User: A glutamine sits in a loop between two helices of my target, a DUF4031 domain-containing protein from Propionibacteriales. How does this antibody Fv meet the surface around it?

Target: MTVYVDDYRTEARVGHLTARWSHLMADSVAELVAFAGRLGLQPAWLQDKPGGVHFDVTDPTRTEAIRLGAVPIRCRSEEWRRVVDEARQQHSGPRRPRRYPVEPG

Starting design: VH: EVQLVESGGDLVKPGGSLRLSCVASGFTFSDYAMSWVRQIPEKRLEWVATINTNGSSIYYVDAVKGRFTISRDNAKNTLYLQMNSLRAEDTAIYYCTRFVFPENLFDYWGQGTLVTVSS VL: EIVMTQTHKFMSTSVGDRVNITCKASQDVDKFLAWYQQKPGQAPKLLIYWADNLATGVPSRFSGSGSGTDFTFTISSLEPEDVAVYYCQQGYSFYTFGGGTKLEIK

In silico complex, binder last:
């Protein structure tokens, strides 16, 4: 089981919260959701998008994720591209069953 | 054997404060998120607050935000709920519960402690 | 807030009969659904997790089914000790409970 968090750390508004945001991703949706639960993230916040299945995490949550064992990866690195490609394959789309419903974070 | 023992429930006037405690045994307390759930007698159950294993993630039901503070002391195997600015609608049995992710449910419950807010 | 509705507040059924208790979510909660039993004077006890998995030590006459918005809790053959209130609870977006179904013996 491997969970990754990138270093995007870019200011944006996600939902009603303005913060610096990064992406939490994993080798599978099941692993991602289980790990996210340890961070207190709600299943409803999962982003099931063509760009890759992920959770958006603030800087404090990113730090906690790393402490709990998430692998930090650099945006645009070779490892990052591999992880994002895997996350894109997890996207449920109209033709794939979703394990969890998706709503904006 | 998992045990959760609440204490601190009492009769208090509106605007008053109480601190509930819950002592855990029979499991590694620091490995589990913990919650408070309350029940008005013969009425529905209401989740109150959840704290993760080390306190880095805390959530409250909207009705108690700004008035209640959940905390934990992992060295003492104890969960706390500080309740300030109490209102009549806070009258309930308060259960200490063990929270389970990713299913997001409450797998063990204490016996509850009664909080009564009345003039 | 996700509202959980248990249509029947009371049910009266004979020993040995099959019982079905329903729970409806106001929006899709996937399989983030638990069922609890609360006997008089006791705390709730987890019976079913993930909509259809039996918790440890729970008798096999209990079962759950459903996903999304419509869920059913079943007792295949009612026993006298099953007199209780039964609650559903979603864990998809925070945690809300149904209003409960009180099961009585005829």

Advisor: All structures and binding effects here are predicted by computation; none is measured at the bench. Numbering runs sequentially along each chain, without an antibody scheme.

That glutamine, target Gln42, hydrogen bonds to VL Tyr95 and the backbone of VL Phe94. Nearby, VL Phe32 and Tyr92 rest on target Pro43. VH Phe101 and Pro102 lie along the helix bearing target Ala34, Gly37 and Arg38, while CDR-H2 reaches target Leu39, Gly40, Trp45 and Glu64. Each design is compared with the parent, meaning the best design so far.

User: What happens with VL phenylalanine 32 to tyrosine and VL phenylalanine 94 to asparagine?

Advisor: This design is predicted to bind far more weakly. In the parent, VL Phe32 contacts target Pro43 and Tyr100, and VL Phe94 lies against target Gln42 and Trp45. The variant has no reliable pose, and this pair alone cannot show which substitution is responsible.

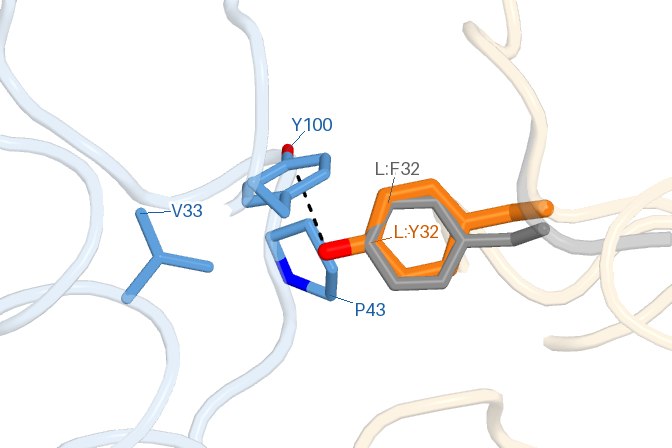
VL phenylalanine 32 to tyrosine, with the old side chain gray, the new one orange, and target Val33, Pro43 and Tyr100 blue. Here and below, any dashes link polar atoms that lie close in one sampled model; the text counts only contacts that most of the models share.

User: And VH phenylalanine 101 to glutamate?

Advisor: Predicted binding is weaker. The CDR-H3 ring covers target Gly37 and Arg38. Glutamate could in principle pair with the arginine, but no dependable pose supports that. A charge may be poorly suited to lying over the helix backbone at the glycine.

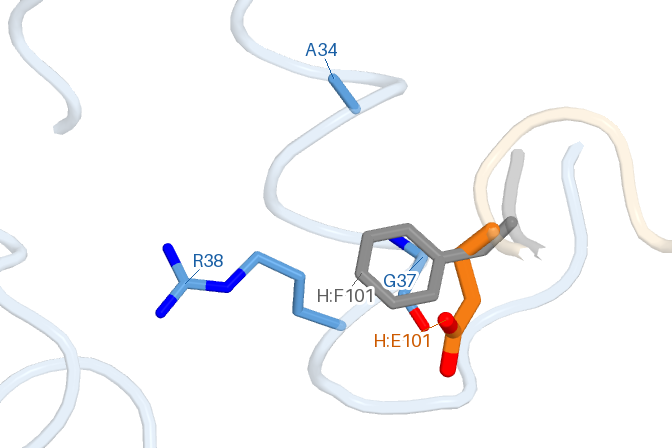
VH phenylalanine 101 to glutamate, beside target Ala34, Gly37 and Arg38.

User: What about VL phenylalanine 32 to tyrosine with VL phenylalanine 94 to arginine?

Advisor: The pair is predicted to bind much more weakly. Its contacts are uncertain, but it again removes the ring that meets target Gln42 and Trp45. Because VL Tyr32 is also present again, the cause remains open.

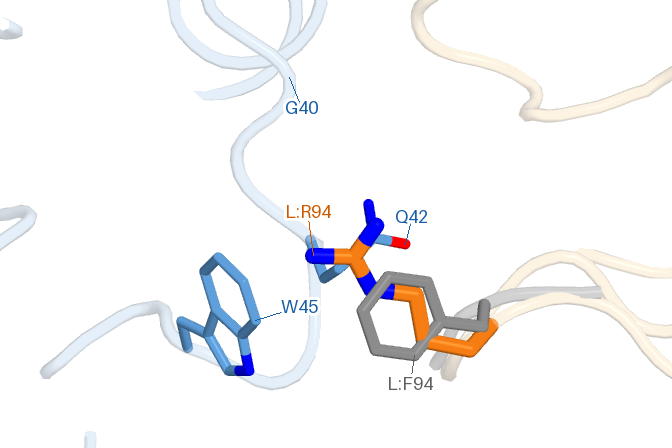
VL phenylalanine 94 to arginine, laid onto the parent's pose near target Gly40, Gln42 and Trp45.

User: How does VL serine 93 to leucine fare?

Advisor: It is predicted to bind more tightly and becomes the parent. Serine in this CDR-L3 position only grazes target Gln42 and Ala44, whereas leucine settles against both and reaches Trp45. The added nonpolar contact probably outweighs the packing that VL Tyr95 loses on target Gln42.

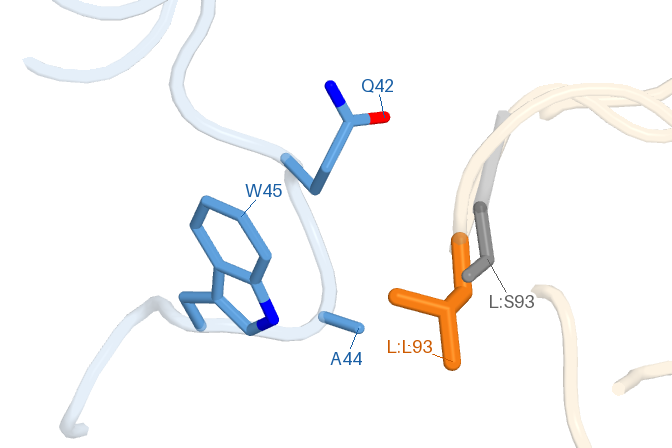
VL serine 93 to leucine, with target Gln42, Ala44 and Trp45.

User: Suppose VL tyrosine 92 to methionine comes with VL leucine 93 to alanine.

Advisor: Weaker binding is predicted. Methionine keeps the tyrosine's contacts with target Pro43 and Ala44, including the hydrogen bond between its backbone and that of Ala44. Alanine, like the earlier serine, falls short of target Trp45. That suggests size matters at VL 93, although losing the neighboring ring may also contribute.

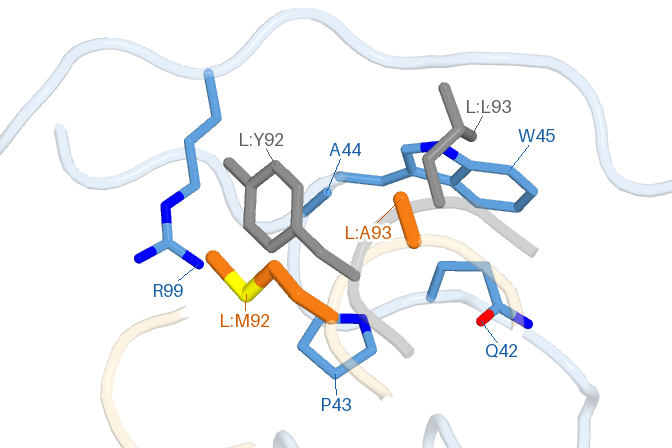
VL tyrosine 92 to methionine and leucine 93 to alanine, near target Gln42, Pro43, Ala44 and Trp45.

User: And VL tyrosine 92 to aspartate with VL phenylalanine 94 to isoleucine?

Advisor: This design is predicted to bind far more weakly. It gives up two rings that together cover target Gln42 through Trp45. The replacements cannot be placed with confidence, but a short acid and a smaller branched side chain plausibly cover that largely nonpolar stretch less well.

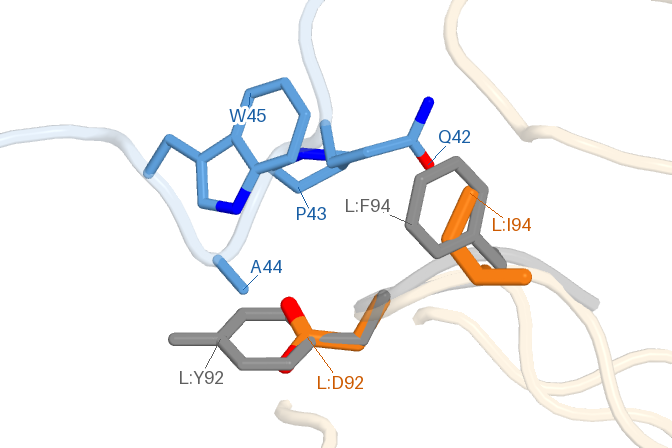
VL tyrosine 92 to aspartate and phenylalanine 94 to isoleucine, laid onto the parent's pose by target Gln42 through Trp45.

User: What do VH phenylalanine 101 to tryptophan and VL lysine 31 to aspartate do?

Advisor: Together they weaken predicted binding. Tryptophan covers the same target Gly37 and Arg38 as phenylalanine. VL Asp31 brushes target Arg99, where lysine has no consistent contact. The pose also shifts, perhaps to accommodate the larger ring, though either substitution could be the cause.

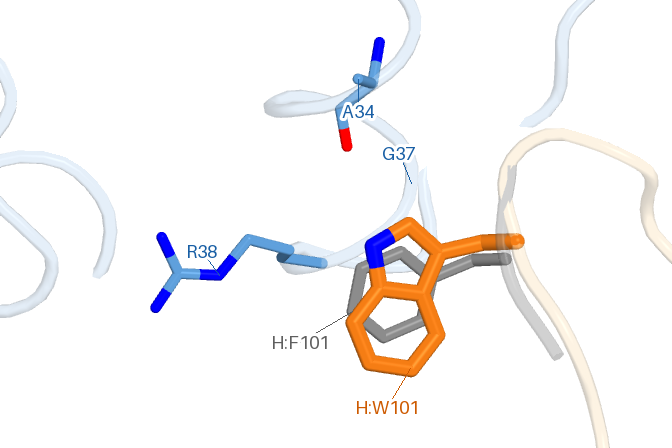
VH phenylalanine 101 to tryptophan, beside target Ala34, Gly37 and Arg38.

User: What about VL phenylalanine 32 to tyrosine alone?

Advisor: It is predicted to bind more tightly and is carried forward. Both rings rest on target Pro43, so the local contacts do not explain the gain, though a hydrogen bond appears between VL Gln27 and target Arg99. This suggests that the earlier designs containing VL Tyr32 suffer from losing VL Phe94, with the caveat that their parent differs.

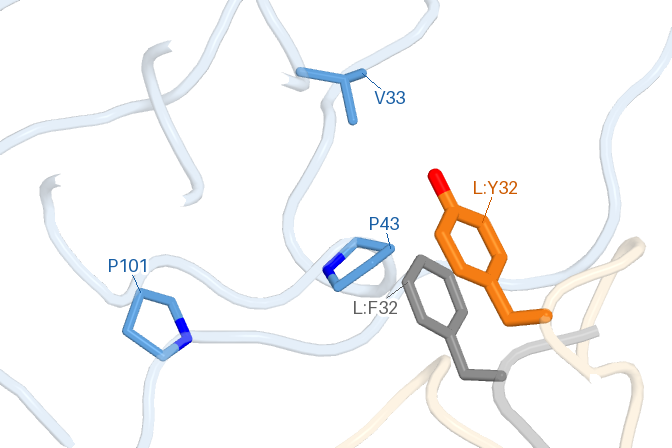
VL phenylalanine 32 to tyrosine, with target Val33, Pro43 and Pro101.

User: How about VH serine 56 to histidine with VH phenylalanine 101 to threonine?

Advisor: Tighter binding is predicted, and both substitutions join the parent. Histidine stays against target Glu64 but lacks serine's hydrogen bond to it. Threonine keeps target Gly37 and releases Arg38, while VL Tyr95 packs against target Gln42 again. A compact residue over the helix may let the Fv seat better, but neither substitution can take the credit alone.

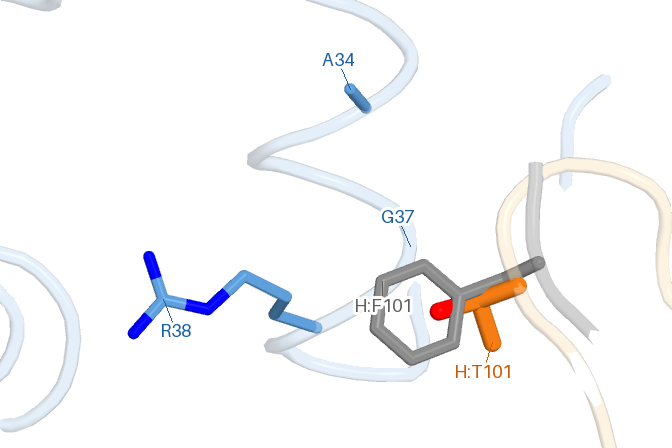
VH phenylalanine 101 to threonine, beside target Ala34, Gly37 and Arg38.

User: And VH histidine 56 to serine with VL tyrosine 92 to tryptophan?

Advisor: Predicted binding is about the same, so the parent stays. Serine recovers its hydrogen bond to target Glu64, and tryptophan reproduces tyrosine's contacts with target Pro43 and Ala44, backbone bond included. Both substitutions may be neutral, or their effects may cancel.

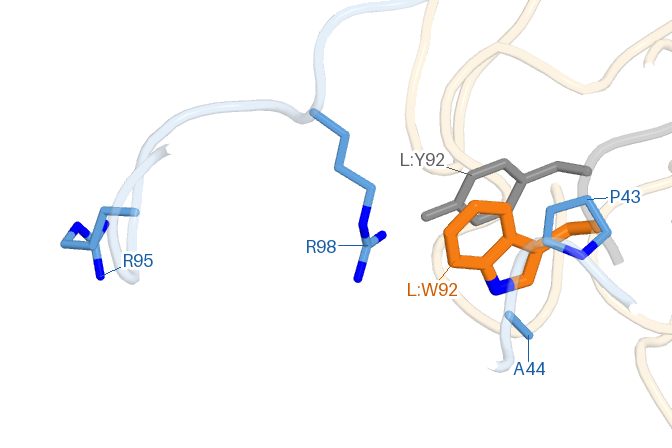
VL tyrosine 92 to tryptophan, near target Pro43, Ala44, Arg95 and Arg98.

User: What does VH serine 57 to tyrosine do?

Advisor: The design is predicted to bind more weakly. In this parent, serine only skims target Leu39 and Gly40. Tyrosine presses against target Leu39, Thr61 and Glu64 and hydrogen bonds to Thr61. These added contacts do not explain the loss; crowding or the cost of stripping water from polar groups might.

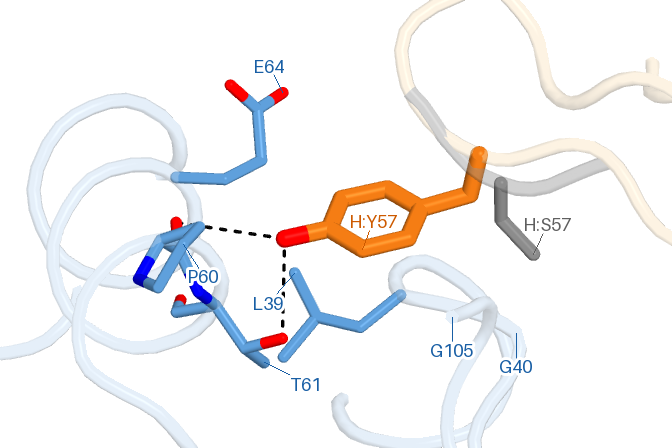
VH serine 57 to tyrosine, among target Leu39, Gly40, Thr61 and Glu64.

User: And VL aspartate 30 to tyrosine?

Advisor: It leaves predicted binding essentially unchanged and is not kept. The CDR-L1 aspartate has no lasting contact in this parent. Tyrosine reaches target Arg98 and Arg99 and hydrogen bonds to the latter's backbone, with a shift in pose. This segment near the target's end may be too mobile to reward extra contact.

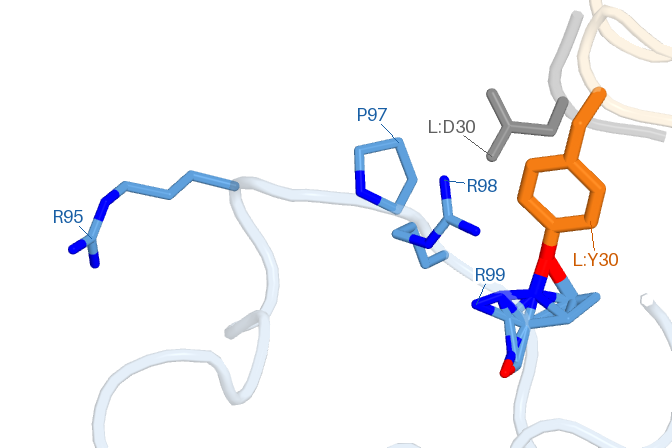
VL aspartate 30 to tyrosine, near target Arg95, Pro97, Arg98 and Arg99.

User: What if VH histidine 56 to serine accompanies VH proline 102 to aspartate?

Advisor: That combination is predicted to bind more weakly. Serine again hydrogen bonds to target Glu64, but aspartate abandons the proline's contacts with target Val33 and Ala34, and VL Tyr95 loses its packing on target Gln42. Proline probably suits that nonpolar patch and may brace CDR-H3, although its effect is not isolated.

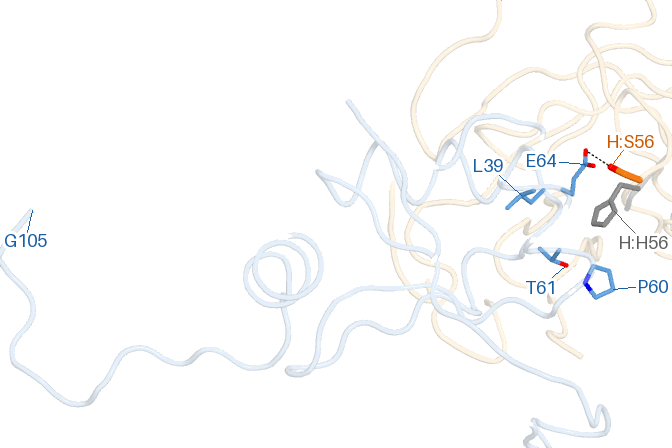
VH histidine 56 to serine, with target Leu39, Pro60, Thr61 and Glu64.

User: How does VL glycine 91 to serine compare?

Advisor: Much weaker binding is predicted. Both residues make only glancing contact with target Gln42 and Pro43, yet VH Tyr59 loses its hydrogen bond to the backbone of target Gly40. The effect seems indirect: glycine may allow a backbone shape or close fit in CDR-L3 that even a small side chain disturbs.

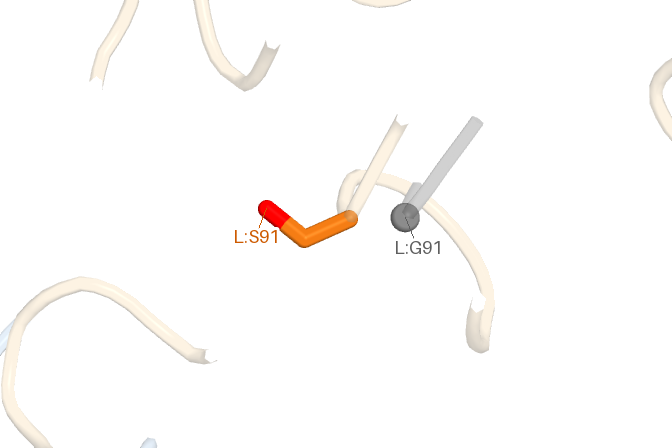
VL glycine 91 to serine, with no target residue close enough to draw.

User: And VL tyrosine 95 to aspartate?

Advisor: It is predicted to bind more weakly. Tyrosine both lies against target Gln42 and hydrogen bonds to it, while aspartate holds no steady contact. Aspartate can accept hydrogen bonds, but it is probably too short to reach this partner.

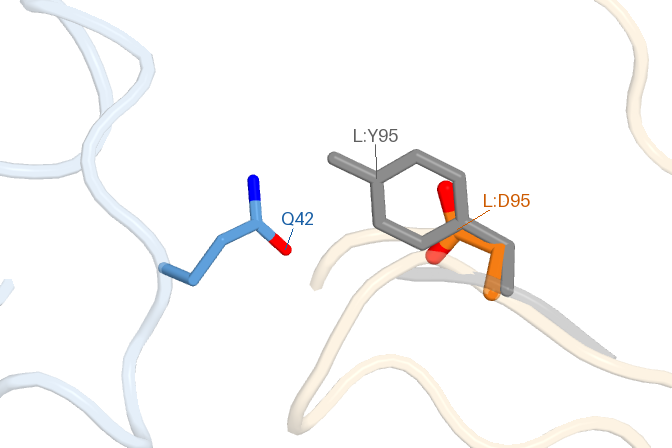
VL tyrosine 95 to aspartate, with target Gln42.

User: What about VL aspartate 28 to glutamine with VL tyrosine 32 to tryptophan?

Advisor: This design is predicted to bind more tightly and becomes the parent. Tryptophan keeps target Pro43 and extends to Val33, bridging nonpolar residues on two helices. Neither residue at VL 28 engages the target consistently. The broader ring is a plausible explanation, but removing a negative charge could matter too.

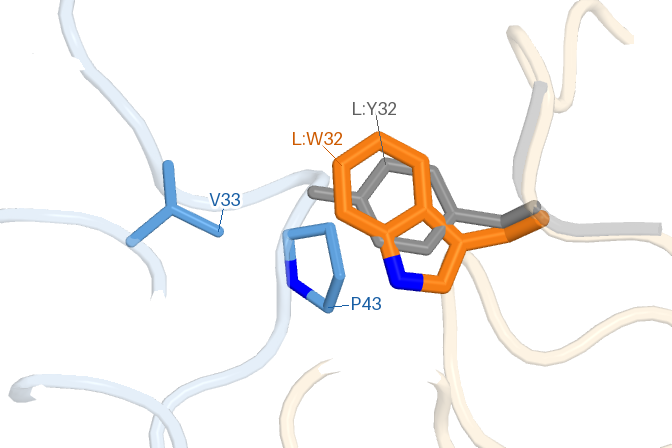
VL tyrosine 32 to tryptophan, beside target Val33 and Pro43.

User: And VH asparagine 104 to threonine with VL glycine 91 to leucine?

Advisor: The prediction is for far weaker binding. Both original residues lightly touch target Gln42 and Pro43; threonine loses contact, and leucine only grazes Pro43. The pose shifts, taking VH His56 off target Glu64. New bonds do not compensate: VH Thr53 hydrogen bonds to target Glu64, and target Arg67 gains a salt bridge with VH Asp31 and a hydrogen bond to the VH Ser30 backbone. Given the serine result, losing VL Gly91 is the likelier cause.

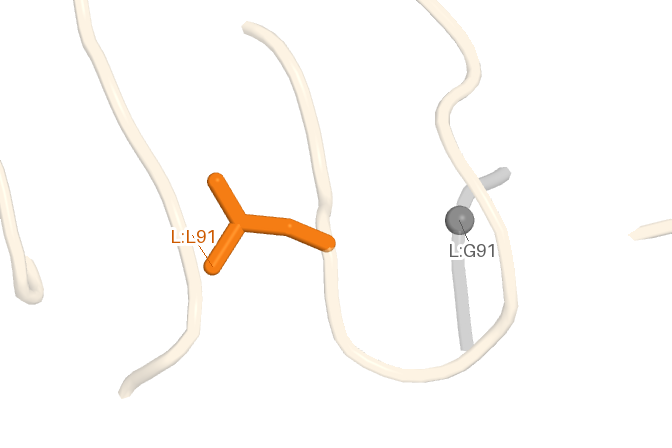
VL glycine 91 to leucine, with no target residue near enough to show.

User: Which design is best overall?

Advisor: It is the parent that gains VL Gln28 and Trp32: VH: EVQLVESGGDLVKPGGSLRLSCVASGFTFSDYAMSWVRQIPEKRLEWVATINTNGHSIYYVDAVKGRFTISRDNAKNTLYLQMNSLRAEDTAIYYCTRFVTPENLFDYWGQGTLVTVSS VL: EIVMTQTHKFMSTSVGDRVNITCKASQQVDKWLAWYQQKPGQAPKLLIYWADNLATGVPSRFSGSGSGTDFTFTISSLEPEDVAVYYCQQGYLFYTFGGGTKLEIK

Relative to the start, it carries VH serine 56 to histidine and phenylalanine 101 to threonine, plus VL aspartate 28 to glutamine, phenylalanine 32 to tryptophan and serine 93 to leucine. It is predicted to bind far more tightly, with a confidently modelled interface in which VH His56 also contacts target Pro60 and hydrogen bonds to target Thr61.

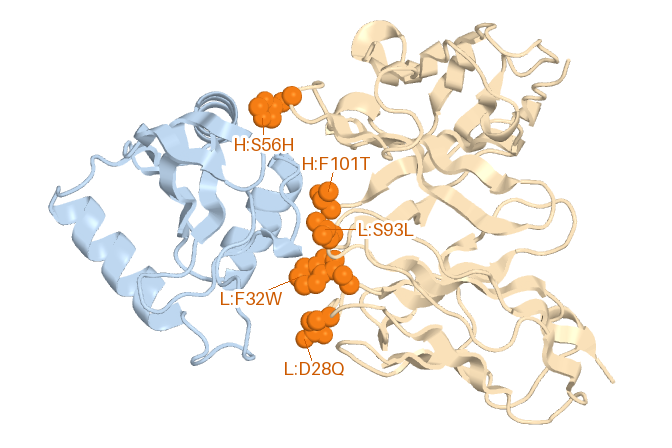
The final complex, with the target pale blue, the binder pale orange, and side chains that differ from the start as orange spheres.

User: So what does this target want from a binder?

Advisor: The predictions favor close coverage of target Gln42 through Trp45: an aromatic ring at VL 92, leucine at VL 93, phenylalanine at VL 94, and a tyrosine at VL 95 that reaches the glutamine. On the neighboring helix, they favor a broad ring at VL 32 and proline at VH 102. Compact VH Thr101 is favored in combination with VH His56, while VH Asn54 and Tyr59 supply hydrogen bonds to target Glu64 and Gly40.

They argue against replacing VL Gly91, giving up VL Phe94, putting acids at VH 101, VH 102 or VL 95, and placing tyrosine at VH 57. Extra contacts at the edge of the site do not by themselves improve predicted binding.